# Mutating a nanobody against a HigA antidote protein

The target is a HigA family addiction module antidote protein from Lactobacillaceae.

Target sequence: MAKIPLPTIGEILQEEFMIPLSISPVALSKETTISLEQIDHILHNKLIINADISQQLGQVFHVSDNYFLKLQKDINNRKW

Starting nanobody, numbered sequentially along the chain: EVQLVESGGGVVQPGGSLRLSCAASGFTISKYLMYWYRQAAGIERELIASISRRGSIYYVKSVKGRFTISRDNSENTMYLQMNSLRAEDTGLYYCATYELLPESATVRFHWGQGTLVTVSS

A model of the two together, with the target as the first chain:
């Protein structure tokens, strides 16, 4: 039961990063050591992004190593 | 300047219908994820429906099958068609969107002022 359903990190990753750059989940797995299954879990909010995953995503999308960690924390700590 | 203005709320009997509108200005709604939230008295605000840039739609279980989210890009307006209304649907209904602030890795939410829906016999 979602009490305060903010955009999830998976929604942001897909809508703000992957789709605009035409990067599919398969392509993302090939550019990283993150498996296709792990990527699917991130996109469906079944896997929390850790420091290693954030670093690899940062390299693919040309943002800082901790960018997605910070974004995930912002989303999870957002107050109404 | 981003602005969201909800309208269409009112008083309706159980089983009735209402159509809410969310008029957006300062941005193009088809380029953003758009949300409907509601807040009943004494309860935290809850997501009820969303529509993505590509038109993918989500509903929470309590409204699925009764509510329909849609948008009209030519009017820059999002809608919520509410059918088979129940007393528990009473509340203040908000539309919302977010902006990603890329330099700070944060999101900024934009809310309307809300439109009141009262379902009472």
């Amino acid at each position: 039961m979602a009490k305060i359903p903010l955009p999830t990190i998976g929604e942001i990753l897909q809508e703000e990063f992957m789709i605009p750059l035409s990067i599919s989940p398969v392509a993302l797995s090939k550019e990283t050591t993150i498996s296709l299954e792990q990527i699917d879990h991130i996109l469906h909010n079944k896997l929390i992004i850790n420091a290693d995953i954030s670093q690899q995503l940062g390299q693919v999308f040309h943002v800082s190593d901790n960018y997605f960690l910070k974004l995930q924390k912002d989303i999870n700590n957002r107050k109404w | 300047e981003v602005q969201l203005v909800e309208s269409g709320g009112g008083v309706v009997q159980p089983g009735g219908s209402l159509r809410l509108s969310c008029a957006a200005s300062g941005f193009t709604i088809s380029k953003y994820l758009m949300y409907w939230y509601r807040q009943a008295a004494g309860i935290e605000r809850e997501l009820i429906a969303s529509i993505s840039r590509r038109g993918s739609i989500y509903y929470v279980k309590s409204v699925k099958g009764r509510f329909t989210i849609s948008r009209d890009n030519s009017e820059n307006t999002m809608y919520l068609q509410m059918n088979s209304l129940r007393a528990e649907d009473t509340g203040l209904y908000y539309c919302a969107t977010y902006e990603l602030l890329p330099e700070s890795a944060t999101v900024r939410f934009h809310w309307g002022q809300g439109t009141l829906v009262t379902v009472s016999s």

All structures and binding effects described here come from computational prediction rather than measurement.

## Round 1: V107Q

The interaction between the target and the V107Q variant is predicted to suffer greatly. In the binder's CDR3 loop, Val107 rests against target Arg78 and forms backbone hydrogen bonds with it and Asp74. The variant cannot be placed reliably, but polar glutamine may be costly to bury here. The starting design remains the current lead.

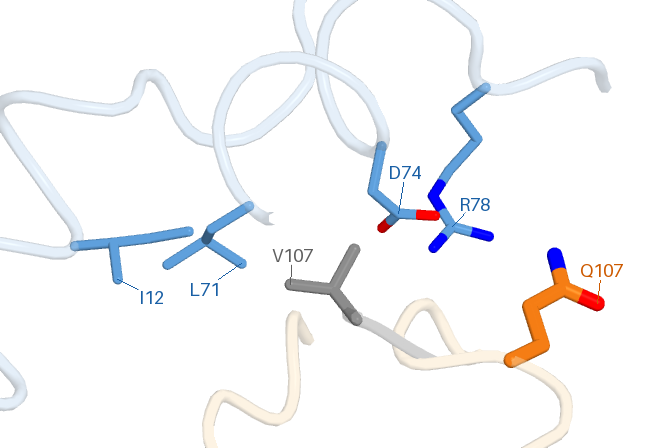
V107Q is overlaid on the earlier pose, with the old side chain gray, the new one orange, and target Ile12, Leu71, Asp74 and Arg78 blue. The close-ups each come from a single predicted structure, whose polar contacts are dashed; the discussion ignores those that don't recur across predictions.

## Round 2: R53G/R54E/T106V

The R53G/R54E/T106V substitutions sharply reduce predicted affinity. In the current lead, Arg53 of CDR2 forms salt bridges with target Glu15 and Glu16, binder Arg54 touches target Ile19, and Thr106 of CDR3 meets target Asp74. No dependable model of the new complex emerges. Removing two positive charges and adding a negative one near glutamates is plausibly unfavorable, although T106V may also contribute.

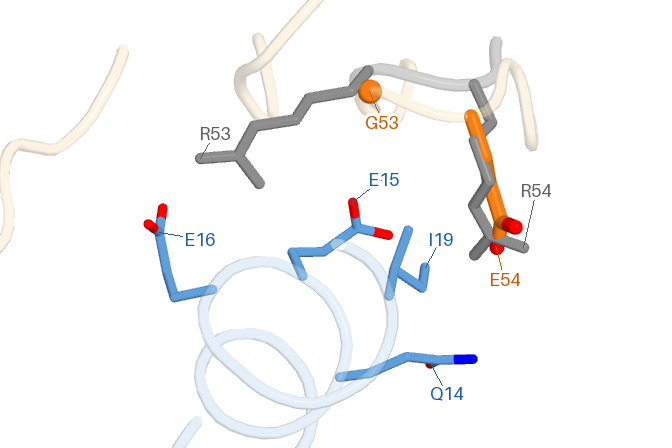
R53G and R54E are shown with target Gln14, Glu15, Glu16 and Ile19.

## Round 3: Y35V/V107Q

If Y35V/V107Q is introduced, binding is expected to weaken greatly. Tyr35 of CDR1 only grazes target Pro7 and Glu11 beforehand, and the new contacts are uncertain. Because V107Q alone causes a large predicted loss, this round says little about valine at position 35.

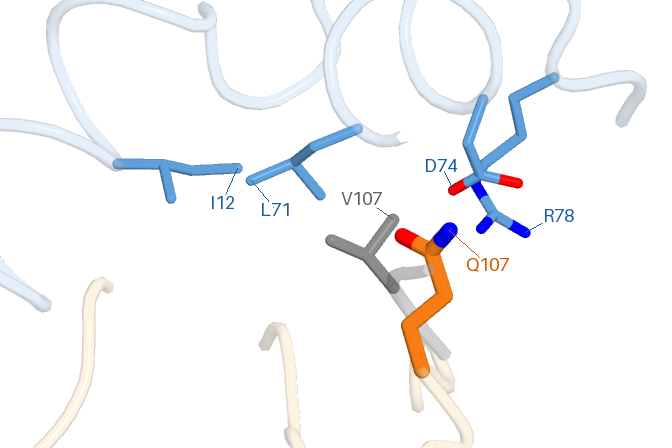
V107Q is overlaid on the earlier pose beside target Ile12, Leu71, Asp74 and Arg78.

## Round 4: Y98R

The binding prediction for Y98R is a loss. Tyr98 of CDR3 lies against target Pro7, Ile12 and Glu16 and hydrogen-bonds to that glutamate. Arginine could in principle pair with the acid, but the variant has no trustworthy placement. The site probably prefers tyrosine's combination of a broad nonpolar ring and a polar tip.

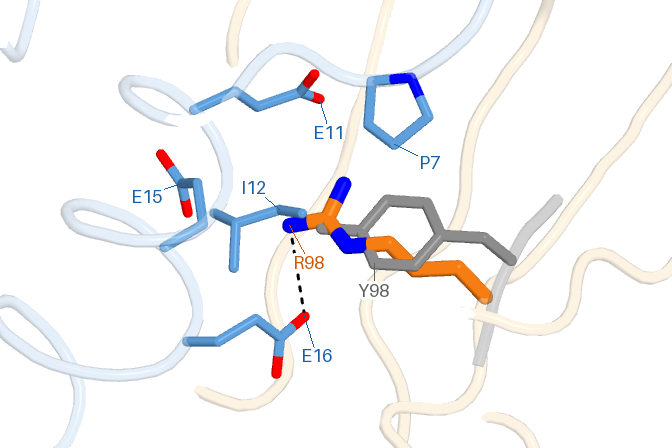
Y98R is shown with target Pro7, Glu11, Ile12, Glu15 and Glu16.

## Round 5: R53Y/Y98A/A105T

Modeled here is R53Y/Y98A/A105T, which appears to impair binding severely. The binder gives up the charge of Arg53 and the ring of Tyr98, while its small Ala105, nestled against target Tyr67, Lys70 and Leu71, becomes a branched residue. Without a reliable structure, the loss cannot be divided among the three.

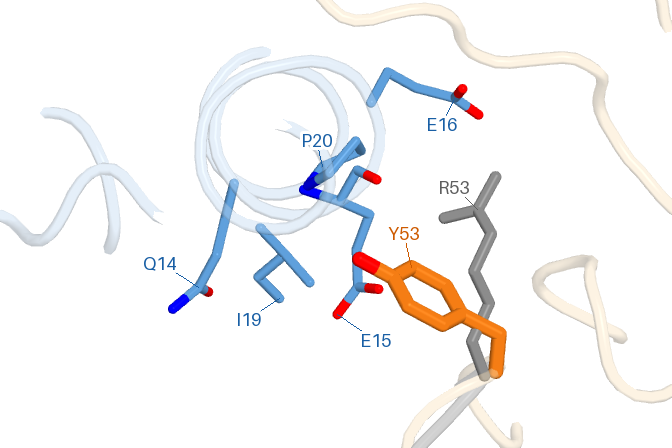
R53Y is overlaid on the earlier pose near target Glu15, Glu16 and Ile19.

## Round 6: Y35I/Y98M

The target's interaction with the Y35I/Y98M variant is predicted to suffer heavily. Both replacements are hydrophobic but lack a ring and hydroxyl, so binder Met98 cannot reproduce tyrosine's hydrogen bond to target Glu16. That may matter, though the new arrangement is unresolved. The starting design is still the current lead.

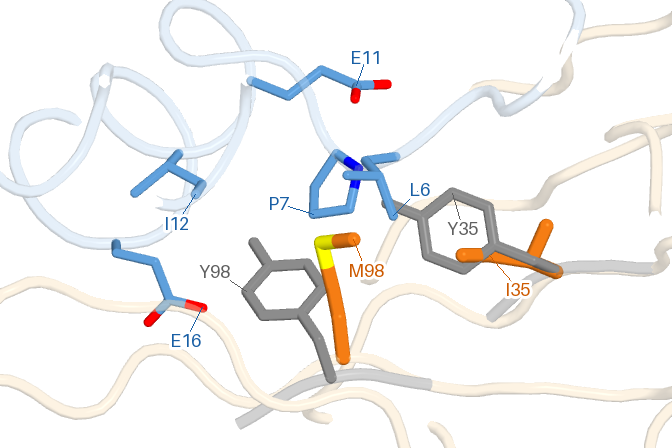
Y98M and Y35I are overlaid on the earlier pose with target Leu6, Pro7, Glu11, Ile12 and Glu16.

## Round 7: R53K/P102F

The R53K/P102F substitutions greatly enhance predicted affinity. Binder Lys53 keeps the salt bridge to target Glu16 but gives up arginine's contacts with Glu15. In CDR3, Phe102 retains the backbone hydrogen bond to target Tyr67 and adds packing against target Phe17, Val63 and Tyr67. Binder Tyr35 also gains a hydrogen bond to target Glu11.

Covering a hydrophobic patch with an aromatic ring is a likely explanation, although neither mutation is tested alone. This variant becomes the current lead.

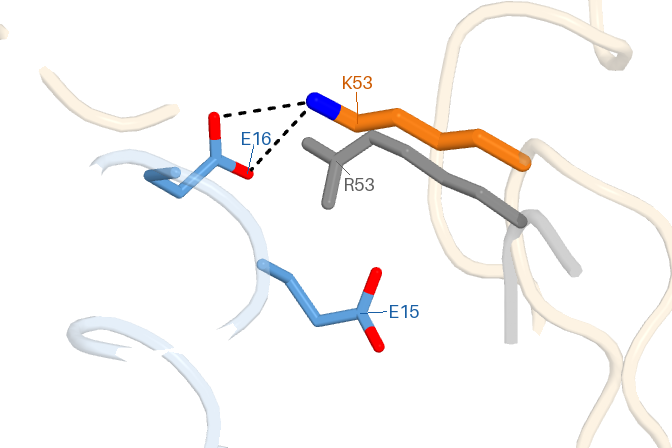
R53K is shown with target Glu15 and Glu16.

## Round 8: L33V/S52Y/F102W

With L33V/S52Y/F102W introduced, binding is expected to improve. Binder Ser52 scarcely reaches target Glu15, whereas tyrosine lies against both Glu11 and Glu15. Shortening binder Leu33 to valine keeps its contact with target Glu15 and drops that with Glu11, so the two mutations may complement each other. Binder Trp102 preserves the packing on target Phe17 and the backbone bond to Tyr67, but not the packing on Val63 and Tyr67. All three mutations pass into the current lead.

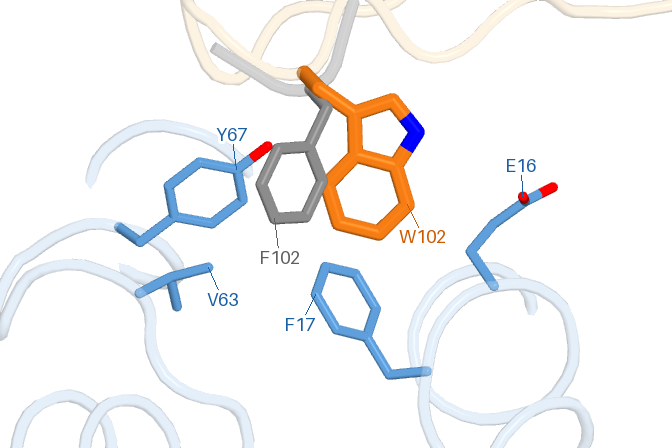
F102W is shown with target Glu16, Phe17, Val63 and Tyr67.

## Round 9: Y35F/Y52V/F109Y

For Y35F/Y52V/F109Y, the computed result is a loss of binding. Lacking a hydroxyl, binder Phe35 loses the hydrogen bond to target Glu11 and contacts Leu6 and Pro7 instead. Binder Val52 reaches target Glu15 but no longer Glu11, while binder Tyr109 meets target Leu6 and Pro7 as phenylalanine does. The looser hold on Glu11 is a plausible cause.

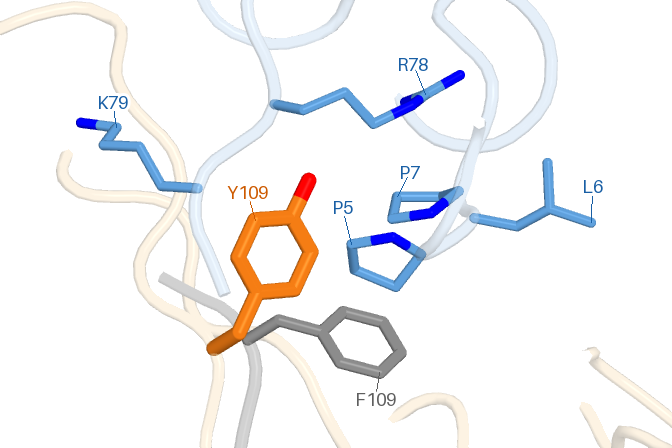
F109Y is shown with target Pro5, Leu6, Pro7, Arg78 and Lys79.

## Round 10: Y52M/A105K/F109M

The modeled combination Y52M/A105K/F109M appears to impair binding. Binder Met52 maintains contact with target Glu11 and Glu15, but binder Met109 only brushes target Leu6, Pro7 and Arg78. Lysine at binder position 105 loses alanine's contact with target Leu71 and brings a positive charge close to target Lys70, so repulsion may contribute.

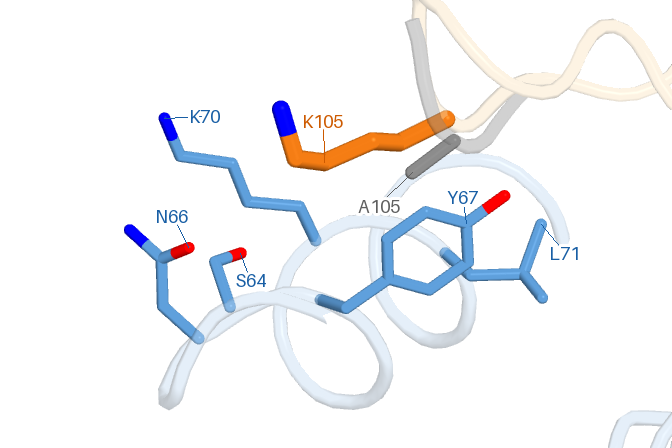
A105K is shown with target Tyr67, Lys70 and Leu71.

## Round 11: F109V

The interaction between the target and the F109V variant is predicted to benefit. The smaller CDR3 residue keeps contact with target Leu6 and releases Pro7. Framework Trp111 now reaches target Leu6 too, while binder Ala105 loses contact with target Leu71. This single mutation accounts for the gain, perhaps because valine lets its neighbors settle around Leu6, and it joins the current lead.

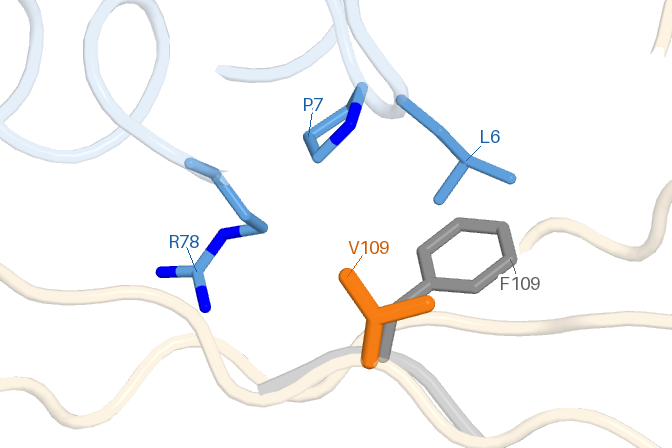
F109V is shown with target Leu6, Pro7 and Arg78.

## Round 12: Y98M/W102L/A105I

The Y98M/W102L/A105I substitutions strongly reduce predicted affinity. They remove the binder's Tyr98 ring from target Leu6, Pro7, Ile12 and Glu16, and its Trp102 ring from target Glu16 and Phe17, while adding bulk beside target Tyr67 and Lys70. The new contacts cannot be assigned with confidence. Y98M is shared with round 6, which makes it a suspect without isolating it.

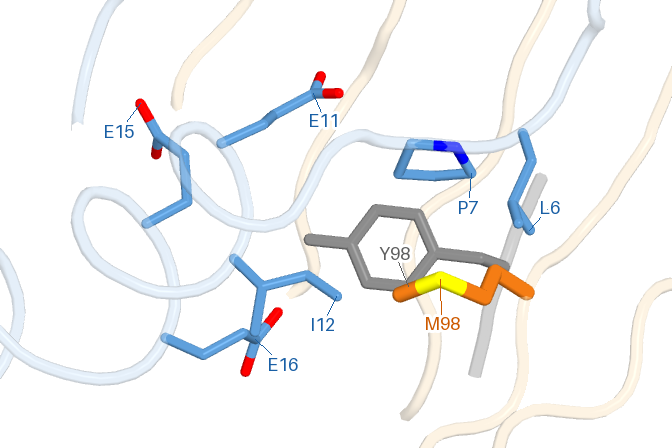
Y98M is shown with target Leu6, Pro7, Ile12 and Glu16.

## Round 13: L100F/T106S

If L100F/T106S is introduced, predicted binding stays about the same. Binder Phe100 keeps leucine's contacts with target Glu16, Phe17 and Leu71 and adds Ile12 and Tyr67. Binder Ser106, like threonine, touches target Asp74. Elsewhere, binder Ala105 regains target Leu71 and binder Val107 loses target Ile75. A wider set of contacts need not improve a design, and the current lead is retained.

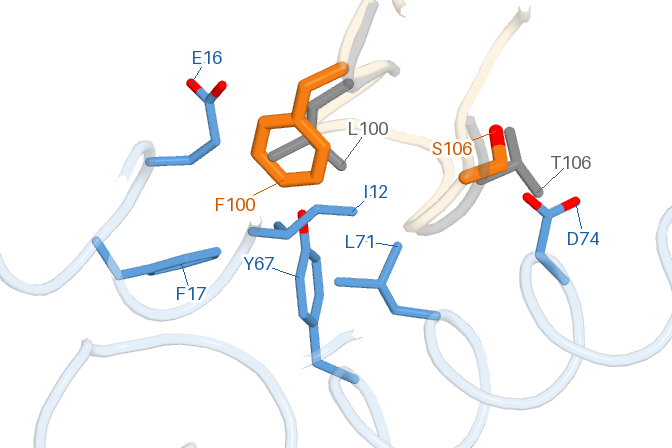
L100F and T106S are shown with target Ile12, Glu16, Phe17, Tyr67, Leu71 and Asp74.

## Round 14: R54V/V107W

The binding prediction for R54V/V107W is a loss. In the current lead, Val107 fits against target Pro7 and Ile75. Tryptophan also spreads onto target Leu71, Asp74 and Arg78, but the backbone hydrogen bonds to the latter two disappear, as does the contact of binder Thr106 with Asp74. The large ring probably displaces the loop. Binder Val54 also retains little of arginine's contact with target Ile19.

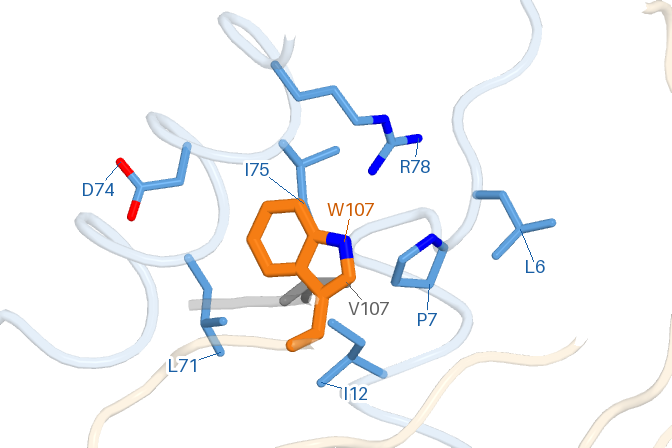
V107W is shown with target Pro7, Leu71, Asp74, Ile75 and Arg78.

## Round 15: Y35Q/Y52D

The case modeled here is Y35Q/Y52D, and it appears to impair binding greatly. Binder Gln35 still hydrogen-bonds to target Glu11 but loses the ring's packing on Leu6 and Glu11. Binder Tyr52, which hydrogen-bonds to Glu11 in the current lead, gives way to a negative charge beside target Glu15. Hydrogen bonds from binder Lys53 to target Glu15 and from binder Tyr98 to target Glu16 also vanish. Repulsion and lost bonds seem to outweigh some new packing elsewhere.

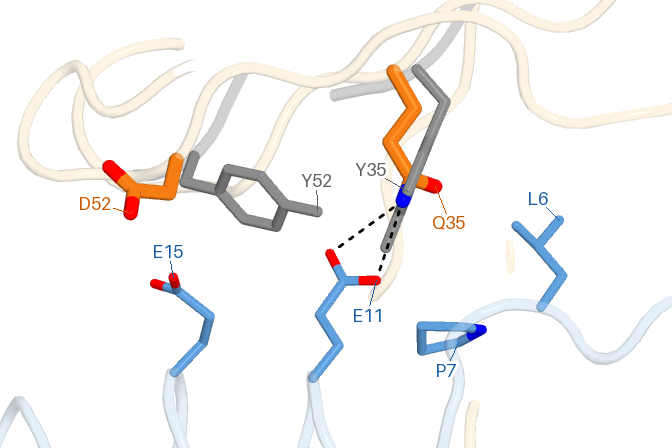
Y35Q and Y52D are shown with target Leu6, Pro7, Glu11 and Glu15.

## Round 16: V107Q

With V107Q made in the current lead, the predicted interaction suffers greatly. As in round 1, no reliable arrangement results. The intervening mutations do not rescue glutamine, suggesting that the spot beside target Pro7 and Ile75 needs a nonpolar side chain.

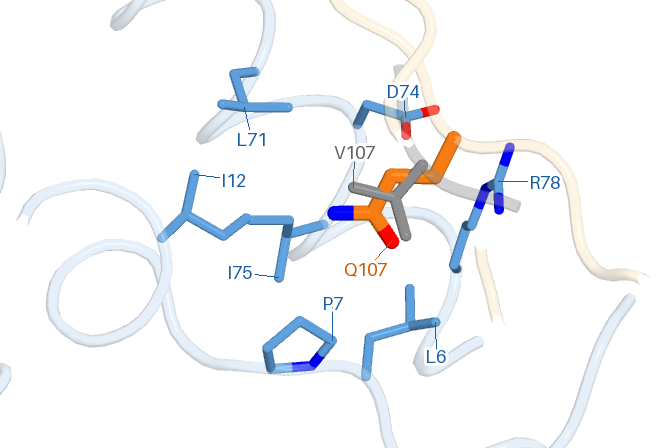
V107Q is overlaid on the earlier pose with target Pro7, Asp74, Ile75 and Arg78.

## Round 17: A96K

The A96K substitution reduces predicted affinity. Ala96, at the base of CDR3, hardly contacts target Leu6, whereas lysine hydrogen-bonds to its backbone. Binder Tyr37, Val109 and Trp111 all lose their packing on Leu6, although binder Leu47 gains some. The new bond apparently fails to pay for disturbing this hydrophobic cluster.

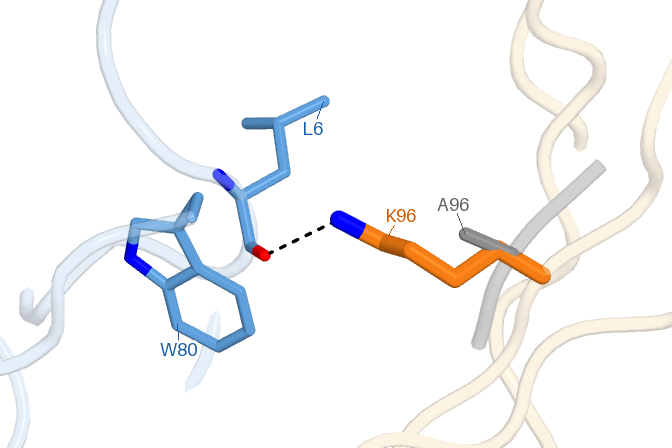
A96K is shown with target Leu6 and Trp80.

## Round 18: K53V/T106P

If K53V/T106P is introduced, binding is expected to weaken sharply. Binder Val53 loses lysine's salt bridge to target Glu16 and its backbone hydrogen bond to Glu15. Binder Pro106 touches target Leu71 as well as Asp74, but binder Leu100 leaves Leu71, and target Tyr67 loses both its hydrogen bond with binder Trp102 and its contact with binder Ala105. Lost charge and a loop distorted by proline could both contribute.

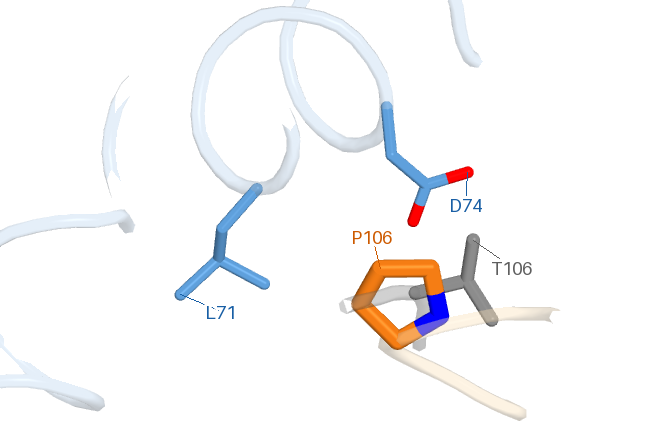
T106P is shown with target Leu71 and Asp74.

## The resulting design

The best design overall is the round 11 variant, which carries L33V/S52Y/R53K/P102W/F109V and is predicted to bind far better than the start.

Final sequence: EVQLVESGGGVVQPGGSLRLSCAASGFTISKYVMYWYRQAAGIERELIASIYKRGSIYYVKSVKGRFTISRDNSENTMYLQMNSLRAEDTGLYYCATYELLWESATVRVHWGQGTLVTVSS

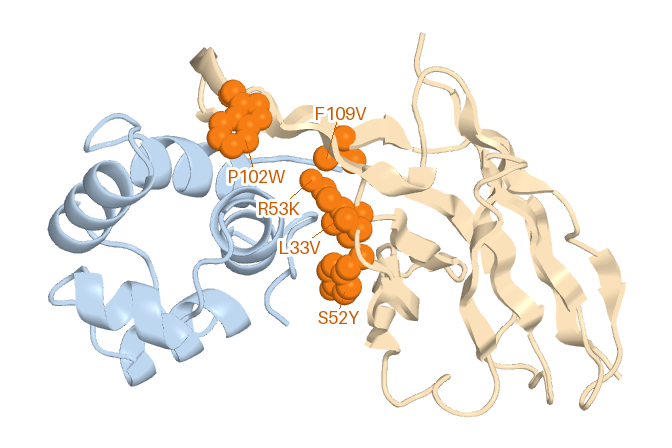
The final complex is shown with the target pale blue, the binder pale orange, and side chains that differ from the start as orange spheres.

## What the target wants from a binder

At target Glu11, Glu15 and Glu16, the predictions favor tyrosines that both pack and hydrogen-bond, at binder positions 35, 52 and 98, together with a positive residue at 53. Near target Phe17 and Tyr67, they favor an aromatic residue at binder position 102 and accept leucine or phenylalanine at 100. Most of these preferences are inferred from combined mutations.

Single mutations give firmer support to binder Tyr98 and to three compact residues: Val107, whose backbone bonds to target Asp74 and Arg78, and Ala96 and Val109, which seem to leave room for framework Tyr37 and Trp111 around target Leu6.

The predictions disfavor acidic residues in CDR2, lysine at binder position 96 or 105, polar or bulky residues at 107, and proline at 106. Added contacts are generally not favored when they cost existing hydrogen bonds or hydrophobic packing.